The surface covered by this binder ran across two helices, the neighboring strands and their connecting loops, and it mixed exposed hydrophobic side chains with several charged ones. It belonged to ferrous iron transport protein A from a Myxococcales bacterium, and the binder was a nanobody of 121 residues.

The target sequence was: MPPPSSPPSLARSAPARTLDSLANGASGRVVEVRLDPGDAAWLSAVGIGVGETLTVLRRALLGGPLHIATEAGGEFALGAPLAKGIVVADDP

The nanobody started as: QVQLVESGGGLVQAGGSLRLSCAASGYTVTIEAMGWFRQAPGKEREGVAAMFIRSNSELYADSVKGRFTISRDKGKNTVYLQMDSLKPEDTATYYCAAMVRNENGEIIAQWGQGTQVTVSS

In silico complex, binder last:
């Protein structure tokens, strides 16, 4: 008898947080991308996707873009909607 | 199957401008994102700018932000890359790329053949 009384949270018990919540200089491994599939596919092509480690370089003021580096060394300005759709975890 | 045709590349002096265009044509499919990658000799292909259609969002490499502007022609599957204040470091083959949803609902990447941009000092 399966007891699915509540929807399973696929978020892990470890702190899963959006990319824009990391401090400057911090890194996180992408564990989920909550964006339209085409947006996610484009981001994956530039090294922003599940399994990739991203580093926050700096952030603009007042909700401006988040600047990040990929493992390959590419640097990108991500607007808030994109950054909030990328879920990361710290490596243990 | 979508075909991507780039135009607008060429030779330009540093400080100059070029405007690239990319027209998507072909079968009836939904284009979810379009934009530009570039590759210089001896370097890996890198993302330059993207337009995300449904979210109406843009992405820029930091190396071009403030100098390059992506835009689209609504009603047509055409994107443009306005490249201002060009530097020799911008010399590369520029590829249009699109993320398209096929008839099976799958997202696939389509690439253009590339157009050369050469910026002389």
């Amino acid at each position: 008898m399966p007891p699915p009384s509540s929807p399973p949270s696929l978020a892990r018990s470890a702190p899963a947080r959006t990319l824009d919540s990391l401090a400057n200089g911090a890194s996180g491994r992408v564990v989920e991308v909550r964006l339209d599939p085409g947006d996610a596919a484009w981001l994956s092509a530039v090294g922003i996707g599940v399994g990739e480690t991203l580093t926050v370089l700096r952030r603009a003021l007042l909700g401006g873009p988040l600047h990040i580096a990929t493992e390959a060394g590419g640097e990108f300005a991500l607007g808030a909607p994109l950054a909030k759709g990328i879920v990361v975890a710290d490596d243990p | 199957q979508v075909q991507l045709v780039e135009s607008g590349g060429g030779l330009v002096q540093a400080g100059g401008s070029l405007r690239l265009s990319c027209a998507a044509s072909g079968y009836t499919v939904t284009i979810e994102a379009m934009g530009w990658f570039r590759q210089a000799p001896g370097k890996e292909r890198e993302g330059v700018a993207a337009m995300f259609i449904r979210s109406n969002s843009e992405l820029y490499a930091d190396s071009v932000k403030g100098r390059f502007t992506i835009s689209r022609d609504k009603g047509k599957n055409t994107v443009y890359l306005q490249m201002d204040s060009l530097k020799p470091e911008d010399t590369a083959t520029y590829y249009c790329a699109a993320m398209v949803r096929n008839e099976n609902g799958e997202i696939i990447a389509q690439w253009g053949q590339g157009t050369q941009v050469t910026v002389s000092s």

Residues are numbered sequentially along each chain, with no antibody scheme. Every structure and every effect of a replacement was inferred from computer predictions, and none was measured. Each variant was built on the best design up to that point, the parent sequence, and compared with it.

We begin in the binder's CDR2, with L59→N. The leucine lay against L43, F76 and L78 of the target. Predicted binding was greatly reduced, and the variant could not be placed on the target with confidence. Asparagine is about as large as leucine but polar, so it was probably a poor match for this oily patch.

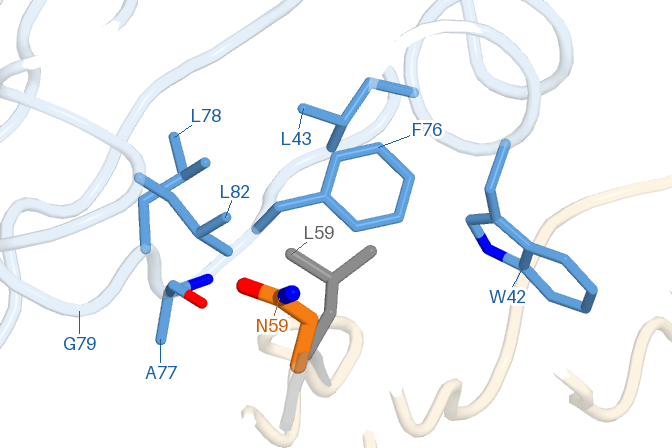
L59→N, laid onto the parent's pose near target L43, F76 and L78, with the old side chain gray, the new one orange and target residues blue. In every panel, a dashed line is a polar contact in that particular model; the description keeps to bonds found in a majority of the models.

The next variant carried A50→Y, also in CDR2, where the alanine's methyl group rested on the target's W42. It scored far below the parent sequence, and no reliable complex emerged. The likely reason was that a tyrosine ring needed much more room than the tryptophan left.

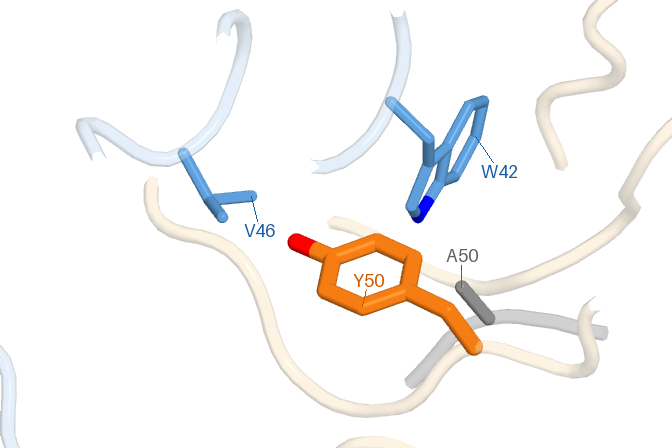
A50→Y beside target W42 and V46.

Further along that loop came R54→K, at an arginine that leaned on the target's D36. Predicted binding was essentially unchanged. Lysine made the same contact, which suggested that either long, positively charged side chain could serve beside this aspartate. The parent sequence kept its arginine.

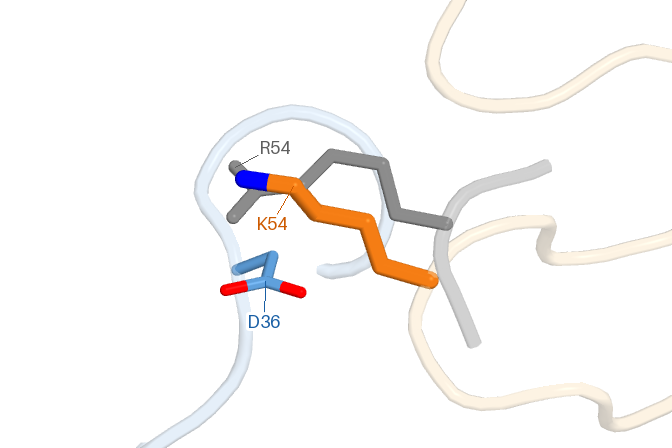
R54→K beside target D36.

E58→V replaced a CDR2 glutamate that only grazed the target's L82. The calculation disfavored it, and the binding arrangement became uncertain. So faint a contact did little to explain the loss, though valine, which branches next to the backbone, may have suited the local chain shape poorly.

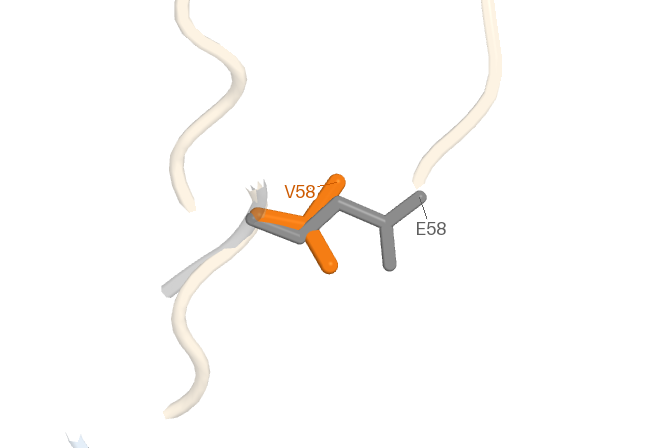
E58→V, laid onto the parent's pose, with no target residue close enough to be drawn.

The same glutamate, at the fringe of L82, was then changed by E58→S. This variant scored about level with the parent sequence. The serine's backbone formed a hydrogen bond with that of target G79, and binder S57 met target P81. Meanwhile, binder S55 lost its hydrogen bond to target D39, and binder L59 lost contact with target L43. Gains and losses may have cancelled, and the glutamate's charge seemed dispensable. The replacement was not carried forward.

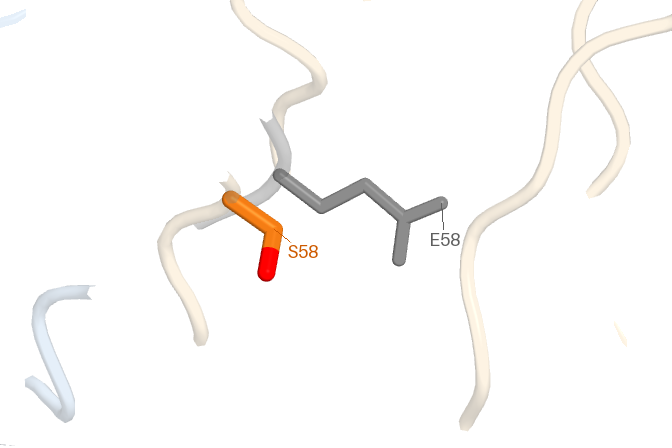
E58→S, with no target residue near enough to appear.

A50→G removed the methyl group that sat against target W42. The modelled interaction got much weaker, and no trustworthy pose was found. Glycine probably left a gap and made the backbone more flexible. Together with the tyrosine result, this pointed to a space closely sized for alanine.

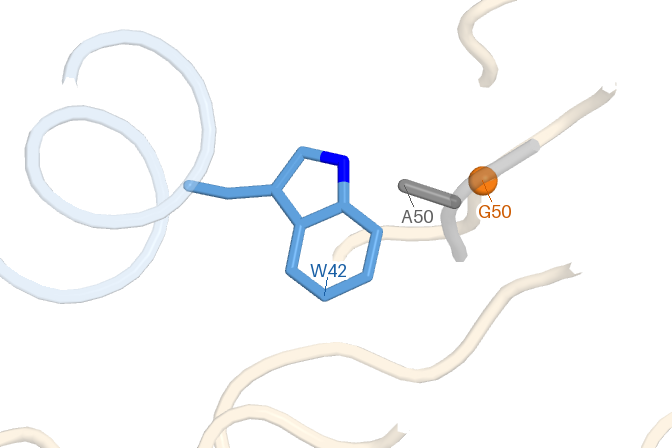
A50→G next to target W42.

With L59→F, an aromatic ring took the place of the leucine that touched target L43, F76 and L78. This was strongly disfavored by the calculation, which could not settle on a complex. Since both asparagine and phenylalanine had cost so much, the patch appeared to need leucine's shape as well as its hydrophobicity.

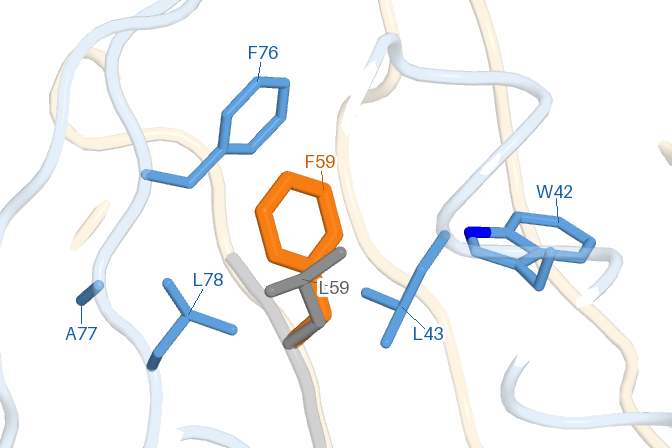
L59→F, overlaid on the parent's pose near target L43, F76 and L78.

Over in CDR3, A109→R changed an alanine that had no consistent contact with the target. Predicted binding was greatly improved. Yet the arginine only brushed target A45, too little to account for so large an effect. A long, flexible side chain may have helped by reaching the edge of the helix, or by steadying CDR3, but both ideas were conjecture. This variant became the parent sequence.

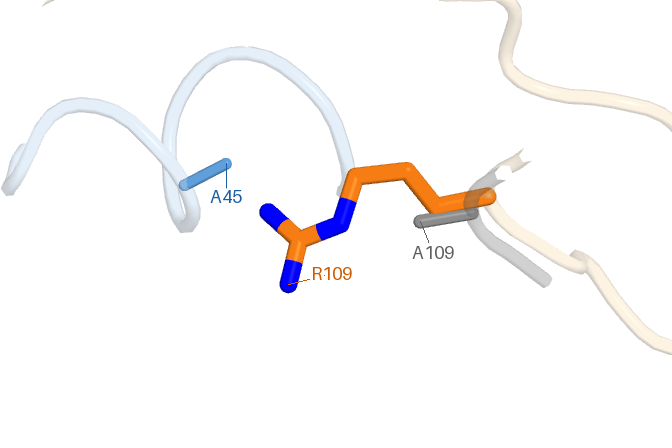
A109→R near target A45.

On that background came M99→I, in CDR3, where the methionine lay across target G38, A41 and W42. The variant scored far below its parent. Isoleucine touched the same residues, but binder E32 lost a hydrogen bond to the backbone of target G38, and binder I107 lost contact with that glycine. Methionine's slender, unbranched chain may have fitted the helix in a way that let its neighbors settle too.

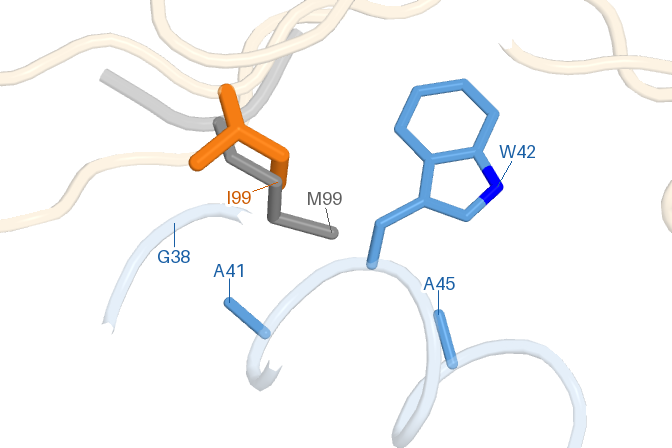
M99→I facing target G38, A41, W42 and A45.

I107→F altered another CDR3 residue, one that covered target P37 and G38 at the start of the helix. It was expected to reduce affinity sharply. The phenylalanine kept those contacts and also reached target A41, while binder E32 again lost its hydrogen bond to the G38 backbone. Perhaps the larger ring displaced its surroundings, so that touching more of the target came with a poorer fit.

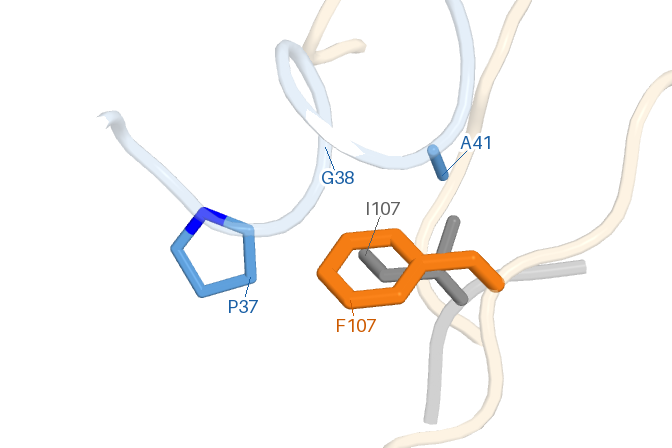
I107→F beside target P37, G38 and A41.

Back in CDR2, F52→S replaced a ring that nestled among target D39, W42, L43 and L82. The modelled interaction became far weaker, with no dependable placement of the nanobody. A small polar serine presumably could not fill the largely hydrophobic space that the phenyl ring had occupied.

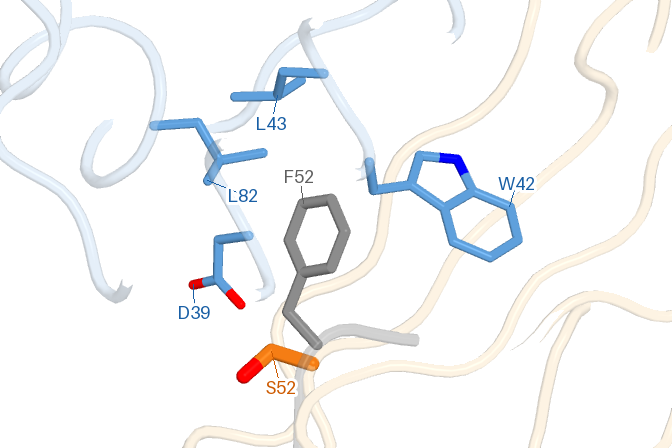
F52→S, laid onto the parent's pose among target D39, W42, L43 and L82.

M99→F returned to the methionine spanning target G38, A41 and W42. Predicted binding fell steeply. The ring still touched A41 and W42 but no longer met G38. Neither a branched nor an aromatic side chain had stood in for methionine, which suggested that its flexibility mattered along this stretch of helix.

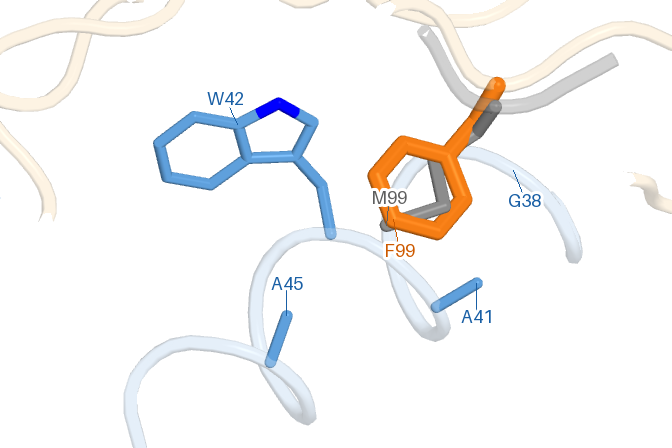
M99→F facing target G38, A41, W42 and A45.

Then came F52→I, at the phenylalanine surrounded by target D39, W42, L43 and L82. The calculation disfavored this variant by a wide margin and left its position on the target in doubt. Isoleucine preserved the hydrophobic character, so the missing ingredient was probably the reach and flat face of the ring.

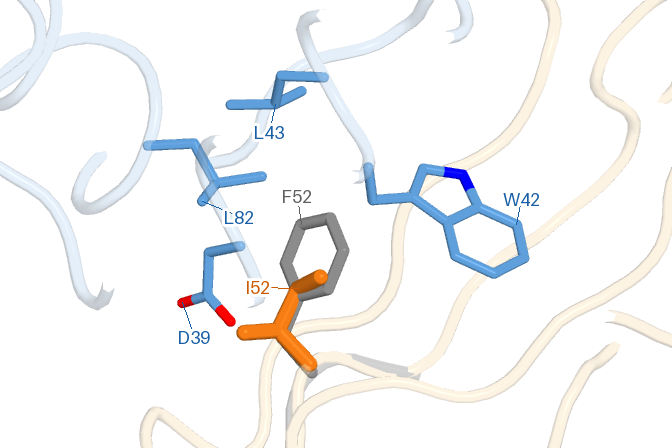
F52→I, overlaid on the parent's pose among target D39, W42, L43 and L82.

G35→D, at the end of the binder's CDR1, added a side chain to a glycine that lay just within reach of target W42. It scored well below the parent sequence, a large drop, and yielded no convincing complex. Aspartate would likely have crowded the tryptophan and buried a negative charge next to it.

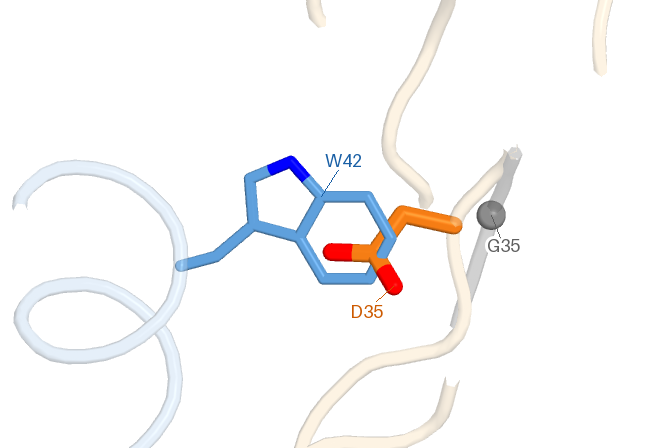
G35→D, laid onto the parent's pose near target W42.

A50→Y was then tested in the parent sequence carrying R109, with the alanine still resting on target W42. As before, predicted binding was greatly reduced and the pose was unreliable. Seeing this on both backgrounds supported the idea of a local shortage of space.

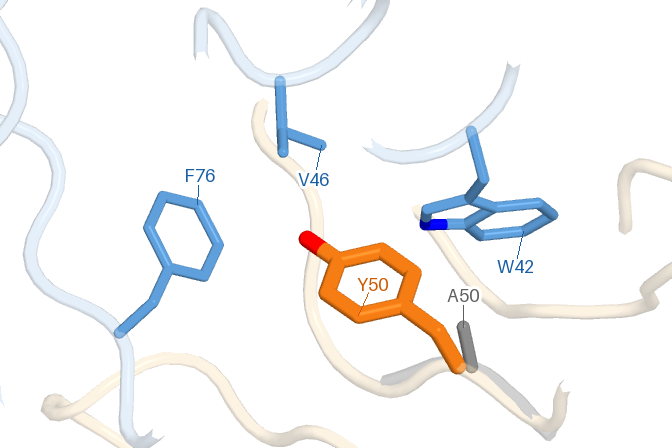
A50→Y, superimposed on the parent's pose near target W42, V46 and F76.

F52→Y added only a hydroxyl group to the ring that contacted target D39, W42, L43 and L82. The replacement was expected to reduce affinity heavily, and the nanobody could not be positioned with any certainty. The hydroxyl may have lacked either room or a hydrogen-bonding partner. Taken with serine and isoleucine, it implied a site closely matched to phenylalanine.

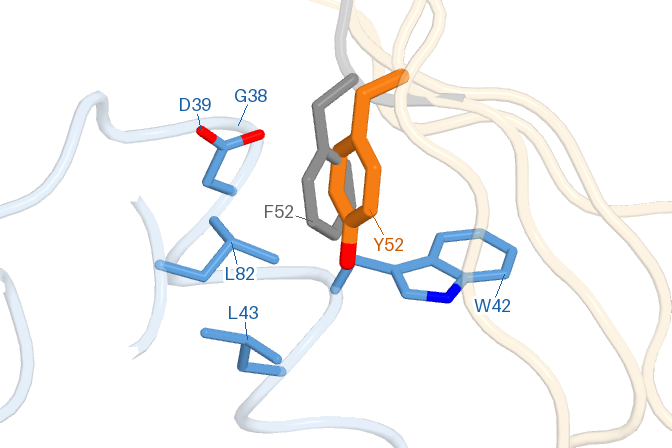
F52→Y among target G38, D39, W42, L43 and L82.

Nearby in CDR2, S55→Y replaced a serine that was hydrogen-bonded to target D39. The modelled interaction got stronger. The tyrosine lay against target L35, D39 and L82 and formed a hydrogen bond to the backbone of D36. Binder S57 also met target P81, and the backbone of binder E58 bonded to that of target G79, although binder E32 now sat near the like charge of target D36. The gain plausibly came from a ring that covered both leucines while still offering a polar group. This variant became the parent sequence.

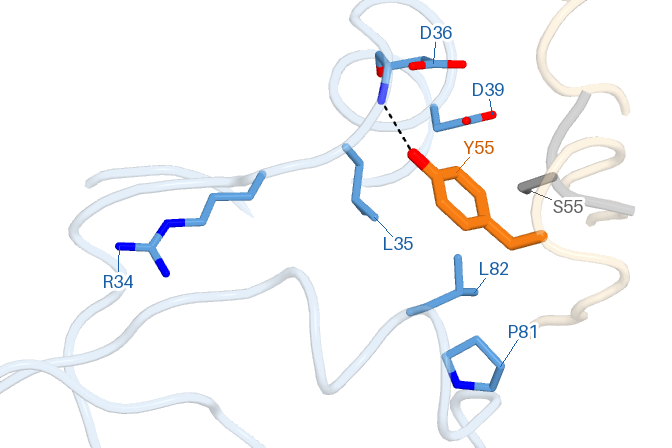
S55→Y near target L35, D36, D39 and L82.

E32→Y changed that CDR1 glutamate, which, besides lying close to target D36, touched G38 and was hydrogen-bonded to its backbone. The calculation favored the variant. Tyrosine gave up the hydrogen bond but spread over target D36, G38 and D39. The backbone of binder A33 gained a hydrogen bond to D39, while binder I107 lost contact with G38. Removing a negative charge from an acidic neighborhood probably helped, as may the broader contact, though the two could not be separated. The replacement was kept.

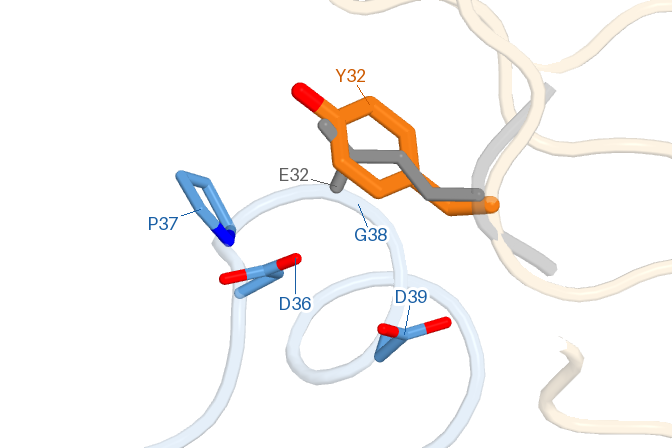
E32→Y beside target D36, P37, G38 and D39.

That left the best design overall, which combined A109→R, S55→Y and E32→Y. It scored far above the starting nanobody, and its interface was predicted with confidence. In this model, binder R109 was hydrogen-bonded to the backbone of target A41, and binder R54 formed a salt bridge with target D36.

Its sequence was: QVQLVESGGGLVQAGGSLRLSCAASGYTVTIYAMGWFRQAPGKEREGVAAMFIRYNSELYADSVKGRFTISRDKGKNTVYLQMDSLKPEDTATYYCAAMVRNENGEIIRQWGQGTQVTVSS

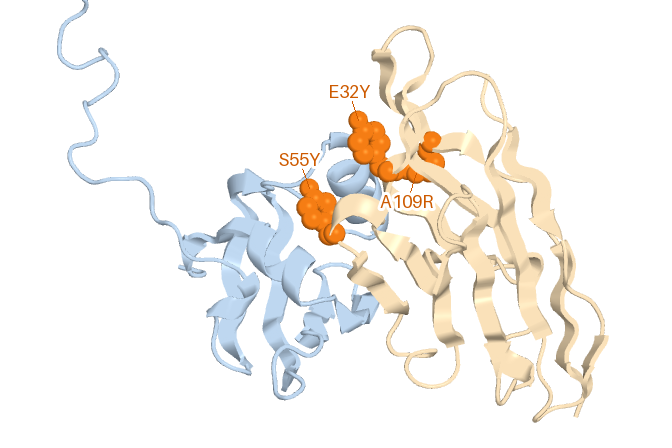
The final complex, with the target pale blue, the binder pale orange and the side chains that differ from the start shown as orange spheres.

So what did this target want from a binder? The predictions favored a close fit around its W42, which was enclosed by the binder's A33, F37, A50, F52, A97 and M99. Among the residues compared, that meant alanine at 50, phenylalanine at 52, flexible methionine at 99 and glycine at nearby 35. They also favored leucine at 59, against target F76 and L78, and isoleucine at 107, against target P37. The binder's framework added a backbone hydrogen bond from Y60 to target A77 and a salt bridge from D62 to target R58, though neither position was varied.

The predicted gains came around the edges. Near the target's acidic D36 and D39, the calculation preferred tyrosines at binder positions 32 and 55, and accepted arginine or lysine at 54. It preferred arginine at 109, beside the helix, and tolerated glutamate or serine at 58. It counted against valine at 58, against a charged side chain beside W42, and probably against a negative charge near D36. Above all, it disfavored changing the size or shape of the tightly packed hydrophobic residues, even by a single methyl or hydroxyl group.